Substitutions in a nanobody against a Sphingobacterium DUF4143 domain-containing protein

Target, the DUF4143 domain-containing protein: MPSWASPYFYRTAAGAKVDLVIDAGNDKRIAIEIKRSMTPTLSKGFMNGCDDIQATHRFFVYPGYERFRLSKDVEAIPLKVMLKELSLILGI

Starting nanobody binder, numbered sequentially rather than by an antibody scheme: QVQLQESGGGLVQPGGSLRLSCAASGDVSSILIMGWYRQSPGKQRELVATILIIGVTNHVYSVKGRFTISRENAKNAWYLQMNSLKPEDTGVYYCHAIDEDLDESWGQGTQVTVSS

Here is the predicted structure of the unmutated complex.
């Protein structure tokens, strides 16, 4: 694991990548990938990044309108819906 | 469509401060993520800070503790307060916005030069 990671991005030489990490406290860590494709596809980089940071909430934000599960641990959601979920998680 | 206009750049000595402003116009109600990028000579444009419409902020490690992004709802504007400036902060700073459809808007850029 790299010795330093940006709070906005998590990246490693092995290809792990998370576009936005939010540390919500109380062992909650939110990982967000943002894609402009209408057909979201999980990348190994995002999955590895989420595992590395021990993300508890994993969102794949895309320009579509539907919210659905991409995998057991990852949801695809519209940006506006993700912001509502963040507000709930953060209590704001 | 959203139009962005930066202001507040200039020449400053190391250790000095600047405050950049971004004013948004057009369909500003659709903006959900706001931010600042910078481009140093010979380098790619890089993220500096973001603020979500819900108030959550993030800063890249190299500016954390020195730069602060903030937002003013009533004016459809966001700011980058830059303190303890270093020569490596020199570059063109761009304001940036992402709307609910994930479309991006960019300002024209404002030059920041940190030099003795």
């Amino acid at each position: 694991m790299p010795s330093w990671a940006s709070p906005y991005f998590y990246r490693t030489a092995a290809g792990a990548k998370v576009d936005l990490v939010i540390d919500a406290g109380n062992d909650k860590r939110i990982a967000i990938e943002i894609k402009r494709s209408m057909t979201p596809t999980l990348s190994k980089g995002f999955m590895n990044g989420c595992d590395d940071i021990q993300a508890t909430h994993r969102f794949f934000v895309y320009p579509g309108y539907e919210r659905f599960r991409l995998s057991k641990d990852v949801e695809a959601i519209p940006l506006k819906v993700m912001l509502k979920e963040l507000s709930l998680i953060l209590g704001i | 469509q959203v139009q962005l206009q930066e202001s507040g750049g200039g020449l400053v000595q190391p250790g000095g401060s600047l405050r950049l402003s971004c004013a948004a116009s057009g369909d500003v109600s659709s903006i959900l993520i706001m931010g600042w990028y910078r481009q140093s000579p010979g380098k790619q444009r890089e993220l500096v800070a973001t603020i979500l419409i819900i108030g959550v902020t993030n800063h890249v490690y190299s500016v954390k503790g020195r730069f602060t992004i903030s937002r003013e709802n009533a004016k459809n504007a966001w700011y980058l307060q830059m303190n303890s400036l270093k020569p490596e902060d020199t570059g063109v700073y761009y304001c940036h916005a992402i709307d609910e459809d994930l479309d991006e808007s960019w300002g024209q850029g404002t030059q920041v030069t940190v030099s003795s």

All structures and binding effects here are computed predictions, not measurements.

Q: What does Asp101→Arg do in the binder's CDR3?

A: It gives a predicted gain. Asp101 only grazes target Pro63, whereas the longer arginine lies against target Tyr65 and hydrogen-bonds to it. The binder also resettles, adding contacts with target Pro7 and Arg36, so the benefit may be spread out. This variant becomes the parent sequence, on which the next step builds.

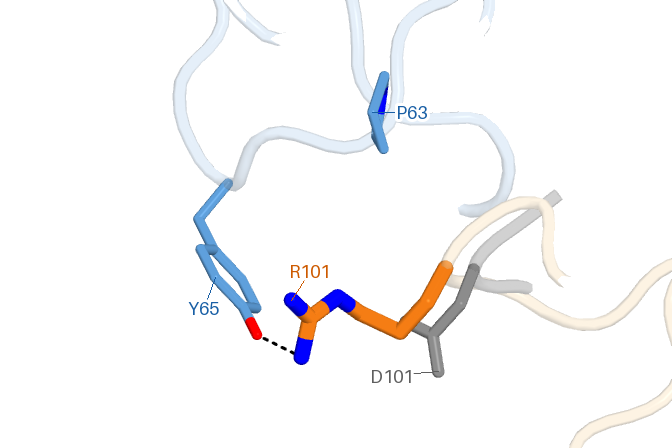
Asp101→Arg near target Pro63 and Tyr65, with the old side chain gray, the new one orange and target residues blue. Each close-up shows one of several predicted models, with close polar atoms joined by dashes; the discussion ignores those that don't recur across predictions.

Q: How does Asn58→Thr, in CDR2, fare?

A: It is predicted to be harmless, with no clear gain. Threonine keeps asparagine's contacts with target Tyr8, Phe9 and Leu20 but misses Pro7, and binder Leu102 loses its side-chain contact with target Arg36. Those contacts seem dispensable here. The parent sequence stays.

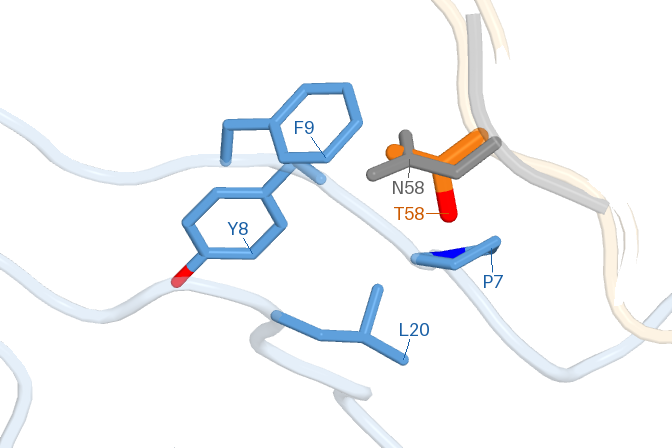
Asn58→Thr beside target Pro7, Tyr8, Phe9 and Leu20.

Q: What follows from Ile33→Phe in CDR1?

A: A large predicted loss follows. Ile33 rests against Leu79 on a target helix, while the phenylalanine variant cannot be placed reliably on the target. The ring may fit poorly where a compact, branched side chain sits. Ile33 is kept.

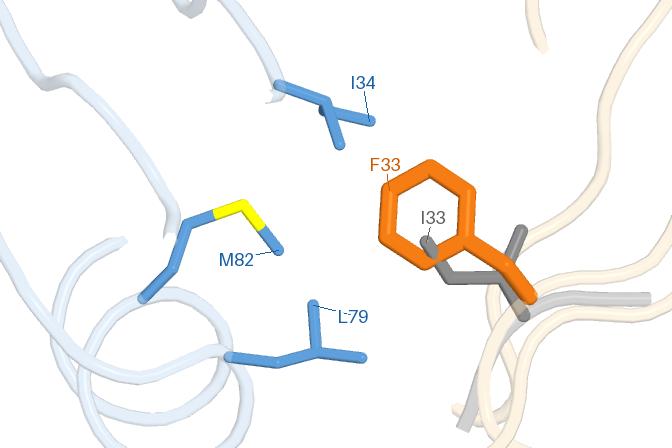
Ile33→Phe with target Ile34, Leu79 and Met82.

Q: What is the effect of Glu100→Arg in CDR3?

A: The predicted effect is strongly negative. Glu100 forms a salt bridge with target Lys80, and with arginine no dependable complex emerges. Reversing the charge probably turns attraction into repulsion, so the glutamate stays.

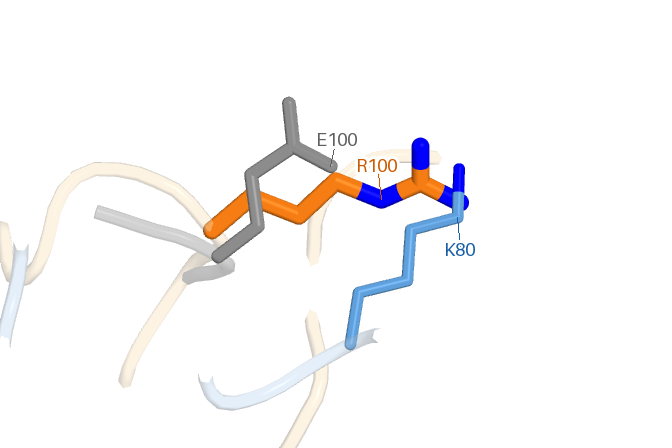
Glu100→Arg near target Lys80, with the variant overlaid on the earlier design's pose.

Q: How does Gly55→Ala in CDR2 compare with the parent sequence?

A: It is inferior by the score and is dropped. Both residues merely brush target Met1, so local contacts do not explain this. Farther off, binder Arg101 loses its hydrogen bond to target Tyr65, and binder Leu102 its side-chain contact with target Arg36. The loop may need glycine's backbone freedom.

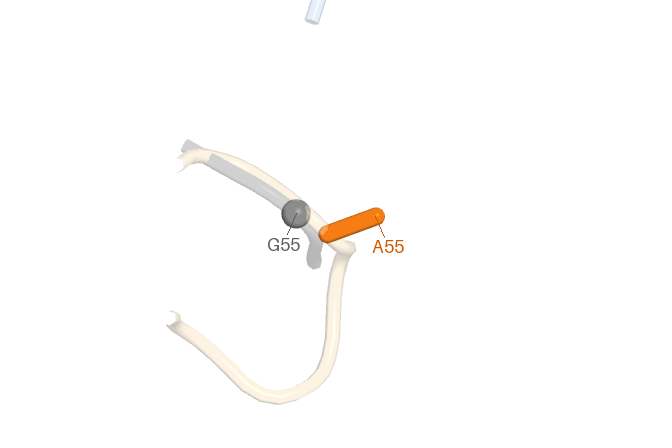
Gly55→Ala, with no target residue close enough to draw.

Q: What happens with Ile33→Leu in CDR1 and Ile54→Ala in CDR2 together?

A: The pair is predicted to weaken binding greatly. Binder Ile33 meets target Leu79, and binder Ile54 meets target Leu83 and Leu86, but the variant has no trustworthy placement. Leucine changes the branching and alanine removes hydrophobic bulk, so either or both could be responsible. Neither is kept.

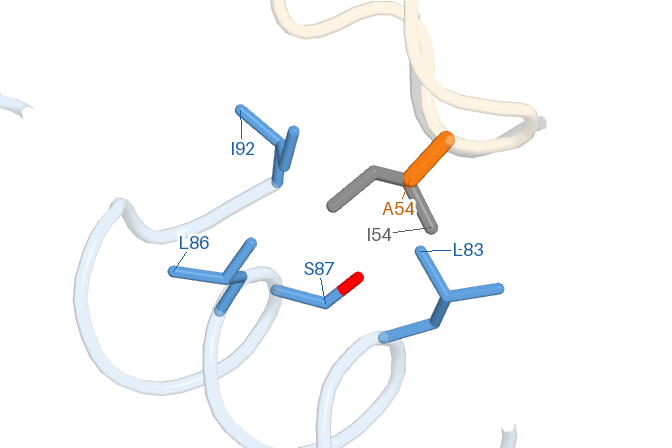
Ile54→Ala with target Leu83, Leu86, Ser87 and Ile92.

Q: What does His59→Tyr do in CDR2?

A: The predicted effect is neutral. Histidine only skims target Phe9, and tyrosine makes no lasting contact, which suggests a peripheral position. Neighbouring binder Val60 leaves target Phe9 at no evident cost. The parent sequence is unchanged.

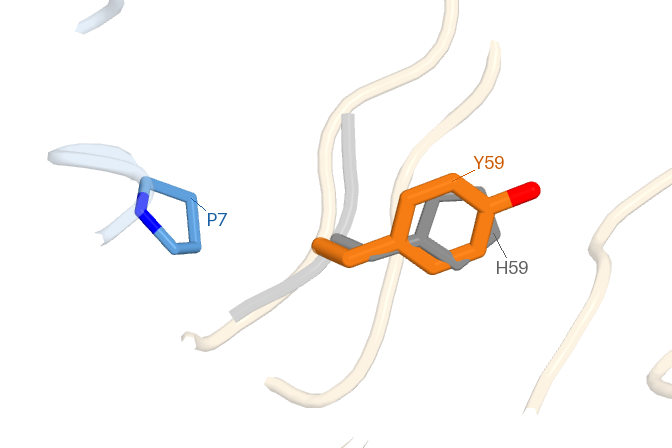
His59→Tyr near target Pro7, with the old binder overlaid on the new pose.

Q: What comes of Leu102→Gln in CDR3?

A: It is predicted to be harmful. Leucine nestles among target Ile34, Arg36, Val61, Tyr62, Pro63 and Leu79, and its backbone hydrogen-bonds to Arg36. Glutamine hydrogen-bonds to the target backbone at Lys35 and Tyr62 but gives up Ile34, Arg36 and Val61, while binder Arg101 lets go of target Tyr65. A polar amide seems a poor trade in this largely hydrophobic site, and it is not adopted.

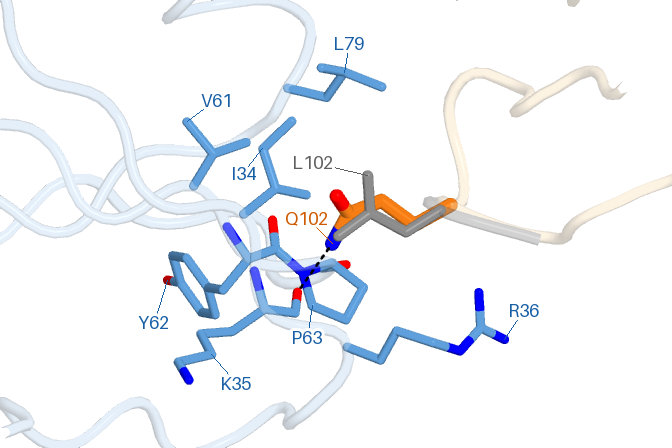
Leu102→Gln among target Ile34, Lys35, Arg36, Val61, Tyr62, Pro63 and Leu79.

Q: How does Thr57→Pro fare in CDR2?

A: It is predicted to strengthen binding. Threonine lies at the fringe of target Met1 and Pro7, whereas proline settles against Met1. Binder Glu100 also adds close contact to its salt bridge with target Lys80. Proline's ring may both supply a nonpolar surface and stiffen the backbone in a useful shape. It joins Arg101 in the parent sequence.

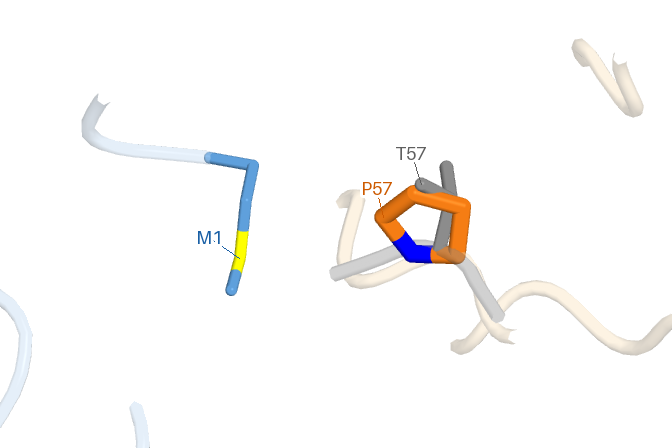
Thr57→Pro beside target Met1.

Q: What about Pro57→Leu at the same position?

A: The result is a large predicted loss. Leucine has no persistent target contact, and binder Val56 also loses target Met1. Hydrogen bonds from binder Asn58 and Lys64 to the target backbone at Tyr8 and Pro7, respectively, disappear. Proline's shape therefore seems to matter more than hydrophobicity alone, and it stays.

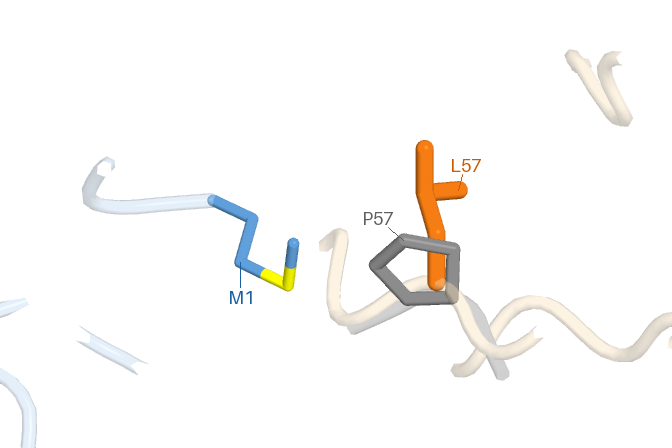
Pro57→Leu near target Met1.

Q: What does Asn58→Val do in CDR2?

A: The predicted effect is negative. Valine still meets target Pro7, Tyr8, Phe9 and Leu20, but its side chain cannot make the hydrogen bond that asparagine now offers to Tyr8's backbone. The bond from binder Lys64 to target Pro7 goes too. Since threonine was tolerated earlier, this strand may prefer a small neighbour with some polarity. Valine is discarded.

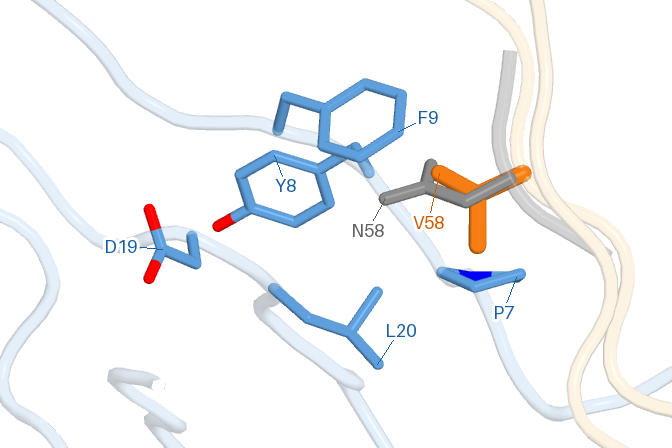
Asn58→Val with target Pro7, Tyr8, Phe9, Asp19 and Leu20.

Q: How does Ile54→Tyr in CDR2 compare?

A: It is far inferior by the score. Isoleucine fits against target Leu83, Leu86 and Ile92, while the tyrosine variant yields no credible arrangement on the target. A bulky ring with a hydroxyl probably suits this aliphatic patch badly. Ile54 remains.

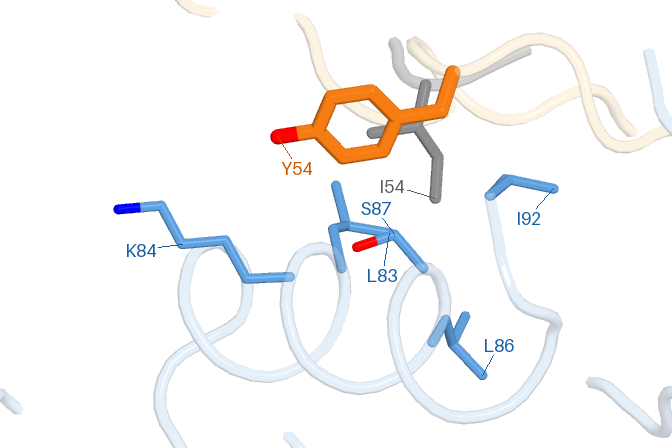
Ile54→Tyr with target Leu83, Lys84, Leu86, Ser87 and Ile92.

Q: What happens when Asn58→Thr in CDR2 accompanies Leu102→Val in CDR3?

A: Together they are predicted to be helpful. Thr58 retains target Pro7, Tyr8, Phe9 and Leu20, without the hydrogen bond to Tyr8. Val102 contacts only target Arg36, Tyr62 and Pro63, and loses the backbone hydrogen bond. Binder Thr50 gains target Phe9 and binder Val56 gains target Pro7, though binder Lys64 loses its bond there.

With so much surrendered, the contacts do not clearly explain the gain. Threonine alone was neutral in an earlier parent sequence and Val102 is untested alone, so neither can take the credit. Both are carried forward.

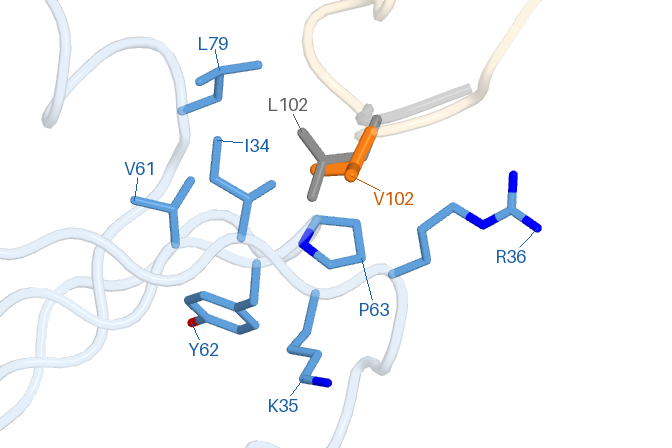
Leu102→Val among target Ile34, Lys35, Arg36, Val61, Tyr62, Pro63 and Leu79.

Q: What is the effect of Ile98→Leu in CDR3?

A: It is about level by the score. Isoleucine only just reaches target Leu79, and leucine keeps no consistent contact, so there is apparently little to lose. The parent sequence retains Ile98.

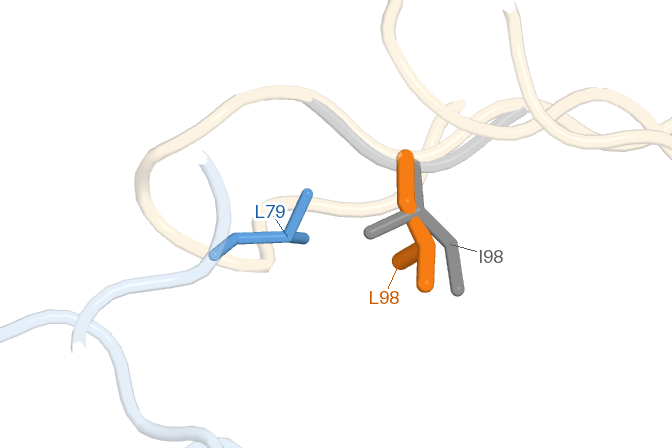
Ile98→Leu near target Leu79.

Q: What does Glu100→Phe do in CDR3?

A: It is predicted to weaken binding. Phenylalanine still lies against target Lys80 but cannot form the salt bridge. Together with the larger loss for arginine, this suggests that negative charge is what counts here. Glu100 is retained.

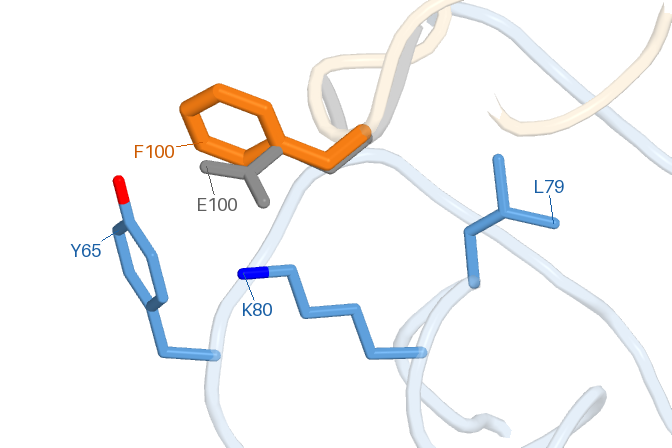
Glu100→Phe with target Tyr65, Leu79 and Lys80.

Q: How does Val56→Glu fare in CDR2?

A: It is predicted to be very harmful. Valine touches the nonpolar target Met1 and Pro7, where glutamate finds no stable partner. The binder moves, pulling its Leu47 and Thr50 off target Phe9 and its Ile54 off target Leu86. A new salt bridge from binder Asp103 to target Arg36 evidently does not compensate, and Val56 stays.

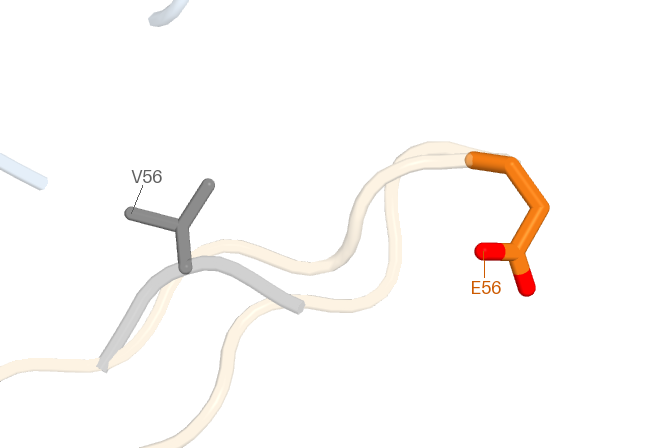
Val56→Glu, with the old binder overlaid on the new pose and no target residue close enough to draw.

The best design carries Thr57→Pro, Asn58→Thr, Asp101→Arg and Leu102→Val. It is far superior to the start by the score, and its interface is predicted with confidence.

Final sequence: QVQLQESGGGLVQPGGSLRLSCAASGDVSSILIMGWYRQSPGKQRELVATILIIGVPTHVYSVKGRFTISRENAKNAWYLQMNSLKPEDTGVYYCHAIDERVDESWGQGTQVTVSS

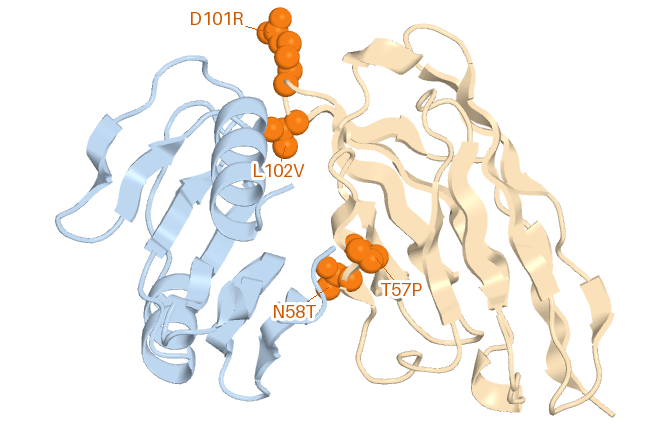
The whole final complex, with the target pale blue, the binder pale orange and side chains that differ from the start as orange spheres.

The predictions favor aliphatic side chains at binder Leu32, Ile33, Leu52 and Ile54, covering target Leu79, Met82, Leu83, Leu86 and Ile92. Binder Leu47, Thr50, Thr58 and Val60 gather around target Phe9, with a small polar residue preferred at 58. Nonpolar Val56 and rigid Pro57 meet the target's amino-terminal end, beside a Gly55 best left alone.

In CDR3, the predictions favor an acid at 100 facing target Lys80 and a compact hydrophobic residue at 102 against target Tyr62 and Pro63, while binder Glu104 pairs with target Arg36. Arg101 is favored over aspartate, although its contact with target Tyr65 is not among those in the final model. The predictions argue against aromatic rings at binder positions 33 and 54, glutamate at 56, leucine at 57, valine at 58, glutamine at 102 and giving up the negative charge at 100.